Nanobody designs against a C_GCAxxG_C_C family protein

The target was a C_GCAxxG_C_C family protein, or possibly one domain of it, from Eubacteriales Family XIII Incertae Sedis.

Target sequence: MKEVTEIPEKTDSKEEEIFNNFGKGICCAAQVFGALAPYCGIDPDQARKIASCFGSGMTCGGTCGCVTGALMAIGCKYGNFKPDQMDQRAVLFDKRKEFLQKFVSRFGSCNCPELLMDYDPGNPQDLEVIKSRKLMLKVCAPMVIAAIETGRSILEE

Starting nanobody: EVQLVESGGGLVQPGGSLRLSCTTSTSLFRLFAMGWYRQAPGKQRELVASILFVGTTDYADSMKGRFTISRDNARNTVFLEMNNLTTEDTAVYYCNALDLRKRSPEKNYWGQGTQVTVSS

This is the structural model for those sequences.
């Protein structure tokens, strides 16, 4: 076979908007939590600030920012915050479980490098490949949209 | 290794429809960009459609609106729905898997091809 196949290149306008926000310094966690903020009673600017360190697997090969952003929103609405709130914590854990099950069922992992084909955005050489292959647009942006949809659905239960 | 098994080709009349499927043996299916290519007699192999595990798709411009690629990650299967077929769609259709992993060469795997013939 002569031709090398390439990664799919076409995306829709929602994915392009999310990608443009990456270029303006707004990470996936901030975009997810910011979009979910109205559904969990927090100011969107505050949500984006709180989430700002959680993108790119926190640069330590950690959890996808789409997941951490959604879990911040879930915690914002359902989180226990005083001692002995065991009933509230049980509800929180059920919502957390539902989100994680849906996200992992759809994408196969909640780990940032695993979702990026083992390229770690915390590694400078890997980051160059992530950029040159446009994986933020082709992979991360669709996951941001899905995380917002799934998170909103759970917050409106 | 990685084996790709196509099915669903055949003879169809103009205006008709076919559904191609391609199943792979690998548990690494999520990590592949899956695609369909075709090659008509005397022509070069060309992309028809491709899809990532997250659902991002690409279509050749001439296939937009008529062909739909989809994937079932649980069954390691990719599909091509082809509608409103014309004689110009007659070709051998190949399933392709592109391994996107960092620690693997960007290796292409090809199926043996399935013939689609659009003829009255």
């Amino acid at each position: 076979m002569k031709e090398v196949t390439e990664i799919p290149e076409k995306t829709d306008s929602k994915e392009e908007e999310i990608f443009n926000n990456f270029g303006k310094g707004i990470c996936c966690a901030a975009q997810v939590f910011g979009a979910l903020a109205p559904y969990c009673g927090i100011d969107p600017d505050q949500a984006r600030k709180i989430a700002s360190c959680f993108g790119s697997g926190m640069t330590c090969g950690g959890t996808c920012g789409c997941v951490t952003g959604a879990l911040m929103a879930i915690g914002c609405k359902y989180g226990n915050f005083k001692p002995d709130q065991m009933d509230q914590r049980a509800v929180l854990f059920d919502k957390r479980k539902e989100f994680l099950q849906k996200f992992v069922s759809r994408f196969g992992s909640c780990n940032c490098p695993e979702l990026l084909m083992d390229y770690d955005p915390g590694n400078p050489q890997d980051l160059e490949v992530i950029k040159s292959r446009k994986l933020m647009l082709k992979v991360c942006a669709p996951m941001v949209i899905a995380a917002i949809e799934t998170g909103r659905s759970i917050l409106e239960e | 290794e990685v084996q790709l098994v196509e099915s669903g080709g055949g003879l169809v009349q103009p205006g008709g429809s076919l559904r191609l499927s391609c199943t792979t043996s690998t548990s690494l299916f999520r990590l592949f960009a899956m695609g369909w290519y075709r090659q008509a007699p005397g022509k070069q192999r060309e992309l028809v459609a491709s899809i990532l595990f997250v659902g991002t798709t690409d279509y050749a411009d001439s296939m937009k609106g008529r062909f739909t690629i989809s994937r079932d990650n649980a069954r390691n299967t990719v599909f091509l729905e082809m509608n409103n077929l014309t004689t110009e769609d007659t070709a051998v259709y190949y399933c392709n898997a592109l391994d996107l992993r960092k620690r693997s060469p960007e290796k292409n795997y090809w199926g043996q091809g399935t013939q689609v013939t659009v003829s009255s």

The site combined helices and loops. The starting nanobody set CDR2 against target Pro8 and a largely hydrophobic helical patch including Phe107, Leu115, Val139 and Pro142. CDR3 reached the target loop from Met117 to Tyr119 and the nearby Asp126 and Arg133, while CDR1 lay by target Gly108 and Glu114.

All structures and binding effects here were computed, not measured, and may be mistaken. Numbering runs sequentially along each chain and follows no antibody scheme. Every swap was made in the binder, and each design was compared with the parent, the best design up to that point.

Design 1. Leu31Pro, applied to CDR1, yielded a binder predicted to be tighter. The leucine had only grazed target Glu114, and the proline only grazed target Met117, but the neighbouring binder Arg30 gained packing against that glutamate. Proline restricts the backbone, so the benefit may have come from the shape of the loop. This design became the parent.

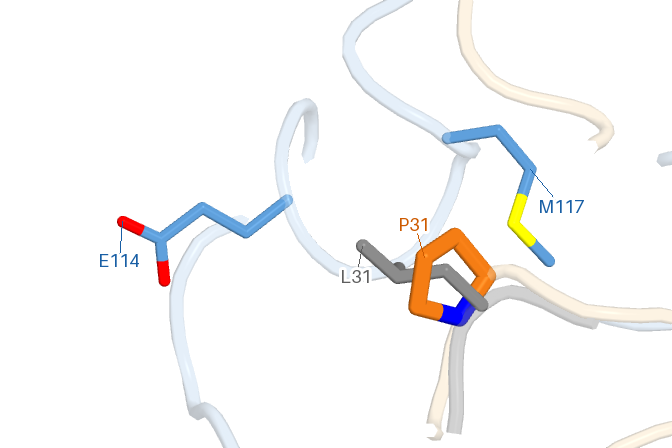
Leu31Pro beside target Glu114 and Met117, with the old side chain in gray, the new one in orange and target residues in blue. Dashes in these pictures mark polar contacts in a single prediction; the discussion ignores those that don't recur across predictions.

Design 2. Given Thr57Ala/Asp99Ser/Leu100Phe, predicted binding rose. In CDR3, Leu100 had packed on target Ile7 and Met117, with a backbone hydrogen bond to target Arg133. The phenylalanine lay against target Met117, Tyr119 and Arg133, a sulfur-containing, aromatic and cationic group well suited to a ring. Ala57 in CDR2 gave up the threonine's faint touch on target Pro8 to Lys10, and position 99 in CDR3 had no steady contact either way.

The pose shifted, bringing binder Phe32 onto target Met117 and Leu135 and letting binder Asn73 hydrogen-bond to the backbone of target Arg106. Binder Arg30, Phe53 and Thr56 lost their contacts with target Glu114, Phe107 and Lys138, respectively. No single swap could be credited, and all three were carried forward.

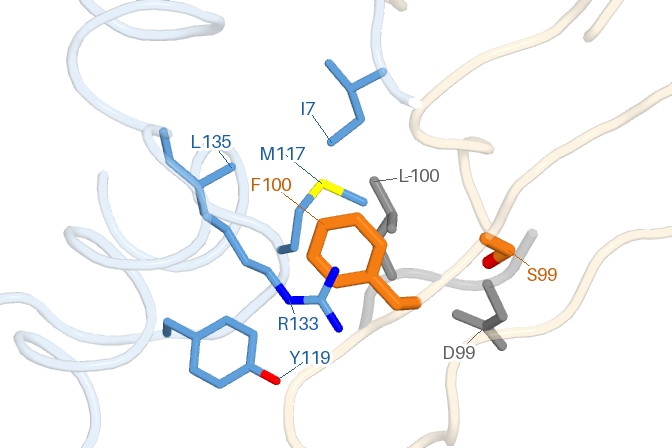
Leu100Phe and Asp99Ser with target Ile7, Met117, Tyr119, Arg133 and Leu135.

Design 3. Arg30Ser, in CDR1, probably made a better binder, according to the prediction. The arginine had by now only brushed target Gly108 and Ser109, and the serine made no steady contact. The pose shifted, however, and binder Phe29 settled onto target Arg106, Phe107 and Gly108 as the Asn73 hydrogen bond disappeared. Removing a long, little-used side chain may have let its aromatic neighbour reach the surface. This became the new parent.

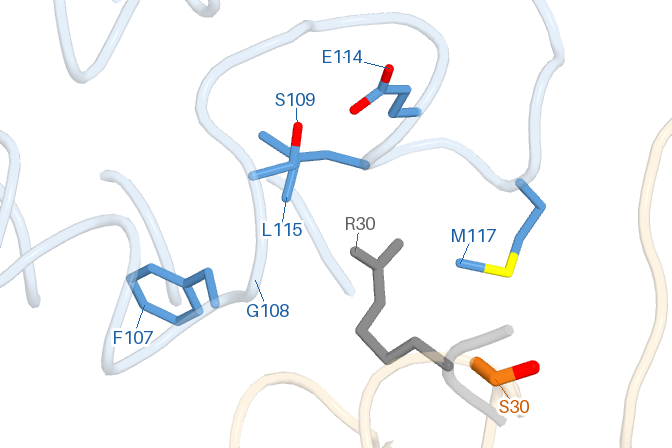
Arg30Ser with target Phe107, Gly108, Ser109, Glu114, Leu115 and Met117.

Design 4. The binder was modified through Phe100Glu, and its predicted affinity fell. The glutamate formed a salt bridge with target Arg133 but lost the ring's packing there and on target Met117 and Tyr119. Binder Glu106 lost its own salt bridge to that arginine, and binder Leu52 came off target Lys138. The swap apparently traded one ion pair for another at the cost of nonpolar packing.

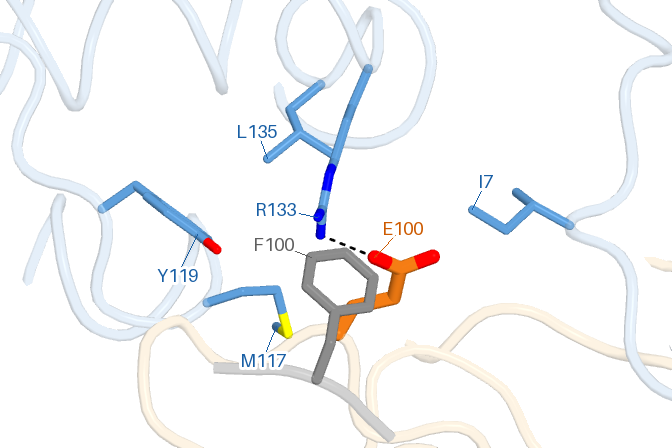
Phe100Glu with target Met117, Tyr119, Arg133 and Leu135.

Design 5. Leu98Phe, applied to CDR3, yielded a binder predicted to be about equal to the parent. Neither side chain made steady contact with the target, so the ring seemingly had little to work with. Binder Glu106 gained some packing on target Arg133, but the swap was not kept.

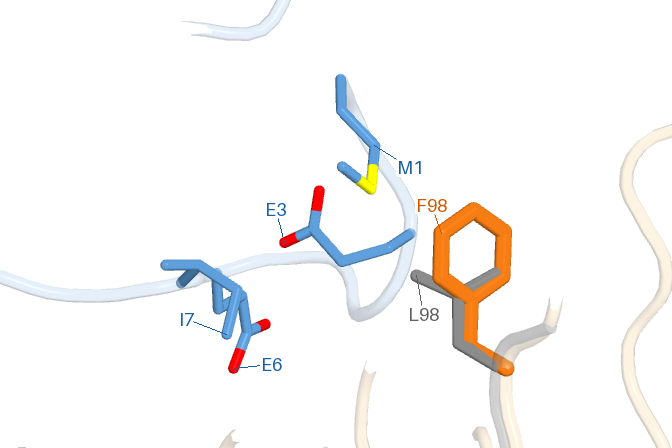
Leu98Phe with target Met1, Glu3, Glu6 and Ile7.

Design 6. With Phe29Val/Leu52Tyr/Asn108Lys, predicted binding dropped sharply. Val29 kept none of the phenylalanine's packing on target Arg106, Phe107 and Gly108. In CDR2, Leu52 had packed on target Lys138, whereas the bulkier tyrosine only skimmed it and target Ile7. Binder position 108, in CDR3, had no steady contact before or after, and the Asn73 hydrogen bond returned. Lost packing in two loops was a plausible cause, though the swaps' shares could not be separated.

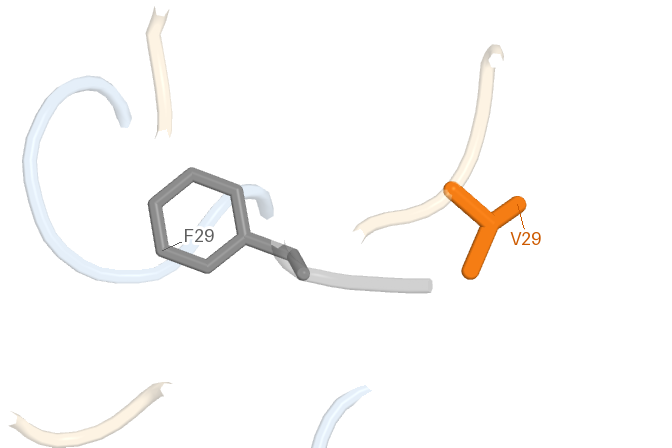
Phe29Val, with the old binder laid onto the new pose and no target residue near enough to be drawn.

Design 7. Phe29Leu/Phe32Met/Leu98Phe was predicted to give a worse binder. Leu29 managed only a light touch on target Gly108. Met32, also in CDR1, kept target Met117 but exchanged target Leu135 and Lys138 for Ile7 and Val139. In a shifted pose, Phe98 reached target Val4 and Thr5, and binder Arg45, Leu52 and Phe53 also gained packing. Since Leu98Phe alone had been neutral, suspicion fell on removing the CDR1 rings.

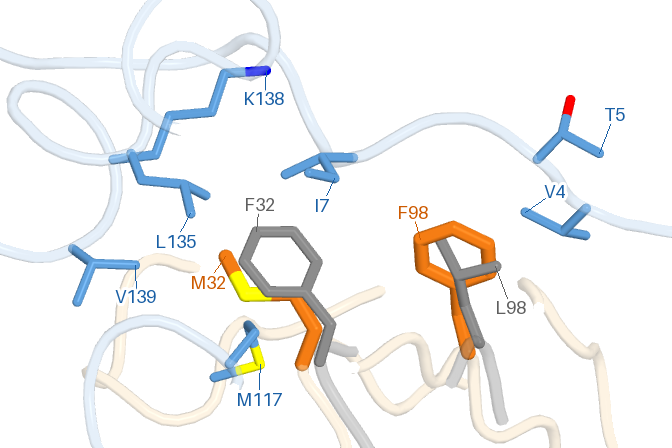
Phe32Met and Leu98Phe with target Val4, Thr5, Ile7, Met117, Leu135, Lys138 and Val139.

Design 8. Phe29Arg was introduced alone, and predicted affinity fell. The arginine found no steady contact where the ring had covered target Arg106, Phe107 and Gly108. Gains elsewhere, including binder Phe32 on target Val139 and a hydrogen bond from binder Thr56 to target Glu15, did not compensate. Valine, leucine and arginine had all failed to hold this patch, suggesting that it suited a flat aromatic face.

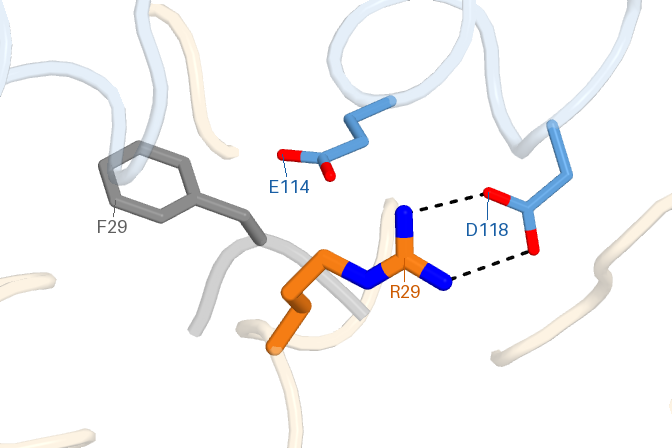
Phe29Arg, with the old binder laid onto the new pose, and target Glu114 and Asp118.

Design 9. Thr56Val, applied to CDR2, yielded a looser binder in the model. Threonine had packed on target Lys10, while valine, similar in shape but lacking the hydroxyl, packed on target Pro142. The pose shifted, binder Phe29 left target Arg106 and Phe107, and the Asn73 hydrogen bond reappeared. The new hydrophobic contact may have drawn the binder away from a better seat.

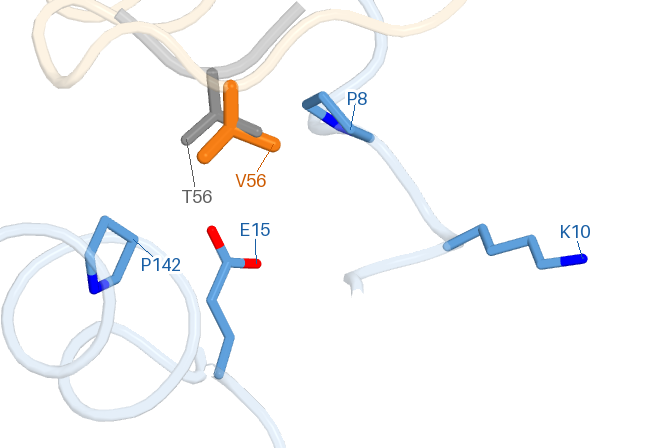
Thr56Val with target Pro8, Lys10, Glu15 and Pro142.

Design 10. Given Phe100Arg, computed binding dropped. The arginine packed on target Arg133 and made a backbone hydrogen bond to it, but placed positive charge close to both that residue and target Lys138. Packing on target Met117 and Tyr119 vanished, the pose shifted, and the salt bridge from binder Glu106 broke. Repulsion may have contributed, but as glutamate had also done worse, the missing ring was the likelier common cause.

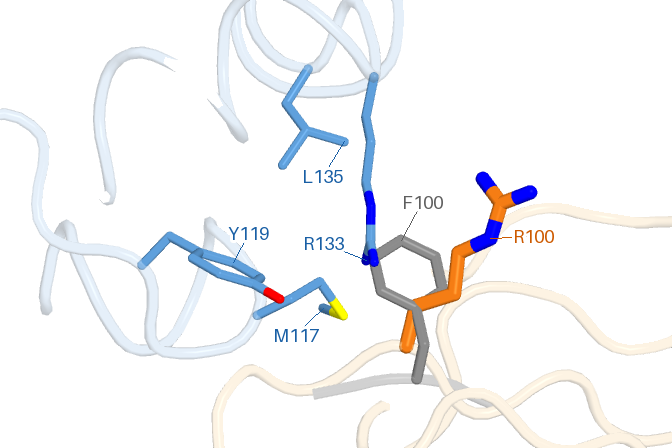
Phe100Arg with target Met117, Tyr119, Arg133 and Leu135.

Design 11. Asp58Tyr, in CDR2, probably made a worse binder, by prediction. The tyrosine kept the aspartate's packing on target Pro8 and added target Ile7. In the shifted pose, framework Tyr37 of the binder packed on and hydrogen-bonded to target Val4, and the Asn73 bond returned, but binder Phe29 lost target Arg106 and Phe107. A closer grip on the target's N-terminal stretch seemed to come at the expense of CDR1.

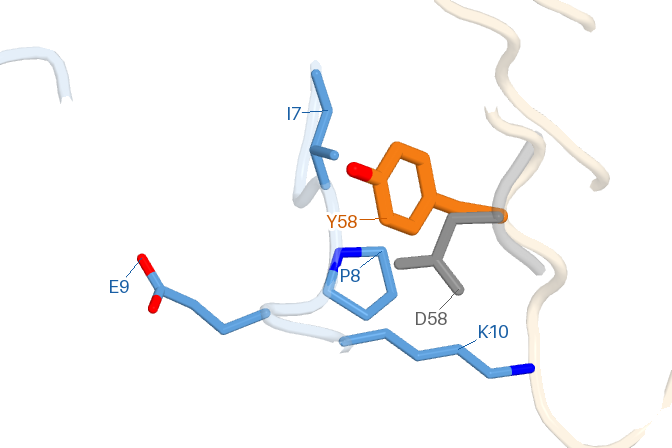
Asp58Tyr with target Ile7, Pro8, Glu9 and Lys10.

Design 12. With Asn96Asp at the base of CDR3, predicted affinity fell. The asparagine had no steady contact, and the aspartate just brushed target Thr5. Binder Phe29 lost target Arg106, whose backbone again bonded to binder Asn73. The added charge may have been unwelcome near the target's glutamate-rich N-terminal stretch, but the contacts showed no direct cause.

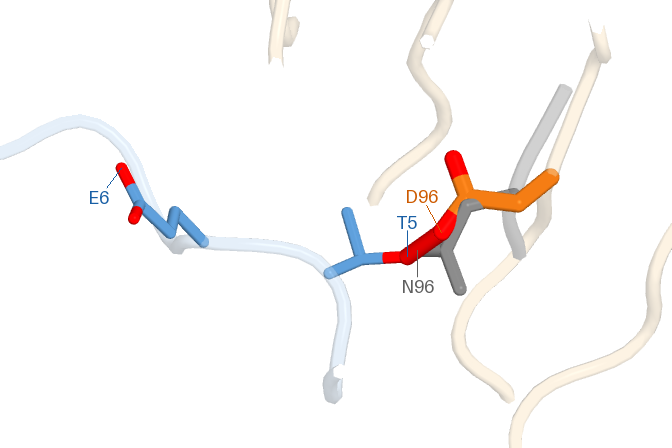
Asn96Asp with target Thr5 and Glu6.

Design 13. Ser30Arg/Phe100Tyr/Asn108Asp yielded a binder expected to be looser. Unlike the serine, the restored Arg30 hydrogen-bonded to the backbone of target Gly108. Tyr100 matched the phenylalanine's packing on target Met117, Tyr119 and Arg133, and binder position 108 still had no steady contact. Binder Phe29 lost its whole patch as the Asn73 bond returned. This fitted the earlier benefit of removing Arg30, but blame could not be assigned to one swap.

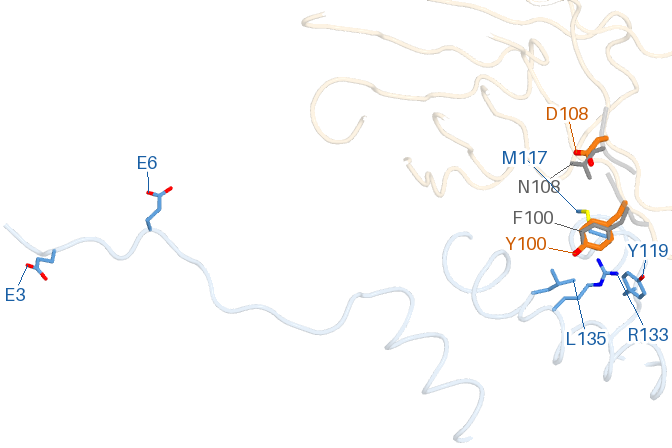
Phe100Tyr and Asn108Asp with target Glu3, Glu6, Met117, Tyr119, Arg133 and Leu135.

Design 14. Given Asn108Asp alone, predicted binding dropped. Neither residue touched the target steadily, yet binder Phe29 again left target Arg106, Phe107 and Gly108. Hydrogen bonds from binder Thr56 to target Glu15 and from binder Asn73 to target Arg106 did not make up for it. The contacts did not explain this distant effect, but the previous design's loss need not have come from Arg30 or Tyr100.

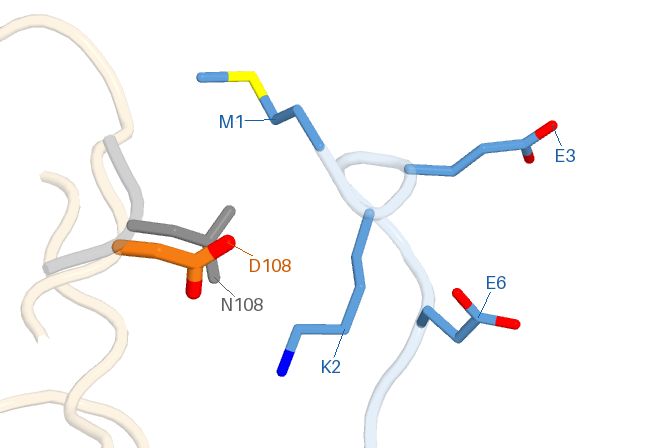
Asn108Asp with target Met1, Lys2, Glu3 and Glu6.

Design 15. Phe32Ile was predicted to make a worse binder. The isoleucine kept target Met117 and picked up target Ile7, but let go of target Leu135 and Lys138, as methionine had. Binder Leu52, Phe53 and Thr56 gained contacts, while binder Phe29 lost its patch. The ring at position 32 probably spanned the gap between the target's loop and helix better than either aliphatic side chain.

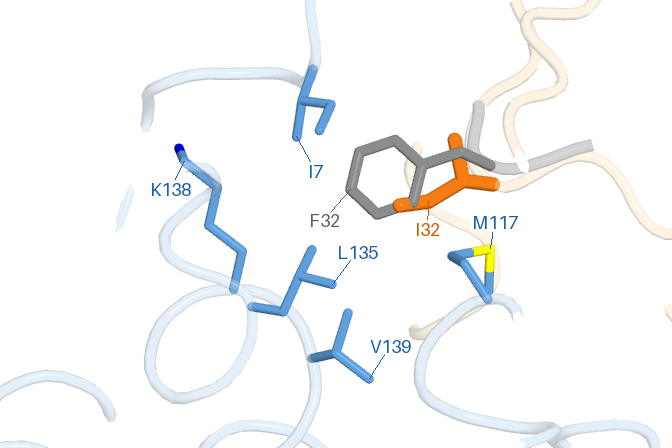
Phe32Ile with target Ile7, Met117, Leu135, Lys138 and Val139.

Design 16. The binder was changed by Asp58Val, and its modelled affinity fell. Valine packed on target Pro8 just as aspartate had. Binder Tyr37 and Ser50 gained hydrogen bonds to the backbone of target Val4 and Glu6, and binder Phe53 regained target Phe107, but binder Phe29 lost target Arg106 and Phe107. As with tyrosine, a more hydrophobic residue here seemed to favor N-terminal contacts over those of CDR1.

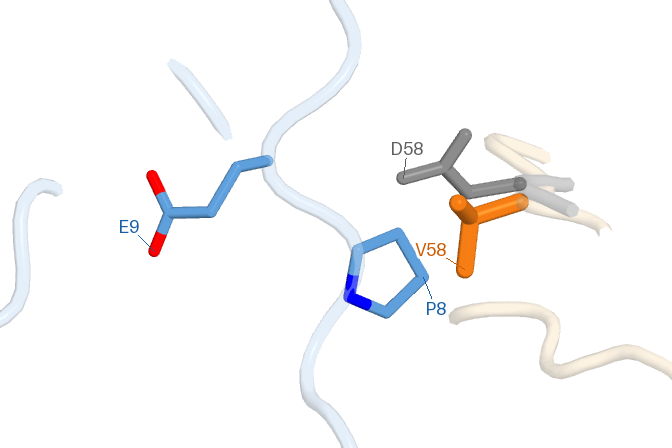
Asp58Val with target Pro8 and Glu9.

Design 17. Asn108His yielded a binder predicted to be looser. The histidine packed on target Thr5, where asparagine had made no steady contact, and the pose shifted. The contacts did not explain the decline, though no replacement at this binder position had helped.

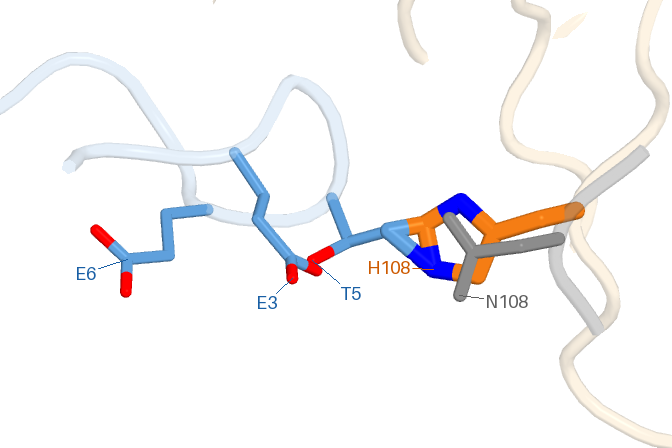
Asn108His with target Glu3, Thr5 and Glu6.

The best design overall was design 3, carrying Arg30Ser/Leu31Pro/Thr57Ala/Asp99Ser/Leu100Phe. It was predicted to bind far better than the starting nanobody, and its interface was modelled with confidence.

Final nanobody: EVQLVESGGGLVQPGGSLRLSCTTSTSLFSPFAMGWYRQAPGKQRELVASILFVGTADYADSMKGRFTISRDNARNTVFLEMNNLTTEDTAVYYCNALSFRKRSPEKNYWGQGTQVTVSS

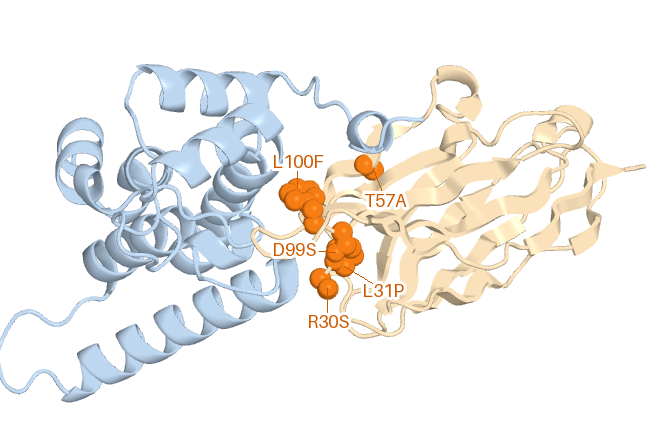
The whole final complex, with the target in pale blue, the binder in pale orange and the side chains that differ from the start as orange spheres.

For this target, the predictions favored aromatic rings at three binder positions: Phe29 on target Arg106, Phe107 and Gly108; Phe32 on target Met117, Leu135 and Lys138; and Phe100 on target Met117, Tyr119 and Arg133. Tyrosine kept the same packing at position 100 but was never tried alone. A small Ser30 and a rigid Pro31 appeared to help position CDR1.

In CDR2, the favored design kept Leu52, Thr56 and Asp58 against target Lys138, Lys10 and Pro8, while binder Phe53 and Val54 covered the hydrophobic patch around target Val139. In CDR3, binder Arg101, Lys102 and Glu106 formed salt bridges with target Asp118, Asp126 and Arg133, respectively, and the first two also hydrogen-bonded to the target backbone. Those charged residues, like Phe53 and Val54, were never swapped, so their value was inferred from contacts alone.

The predictions disfavored aliphatic or charged replacements for the rings, more hydrophobic residues at binder positions 56 and 58, aspartate at 96, and the changes tried at binder Asn108. Extra contacts with the target's N-terminal stretch brought no predicted gain, and many of the designs modelled as weaker shared one feature: binder Phe29 had slipped off part or all of its patch.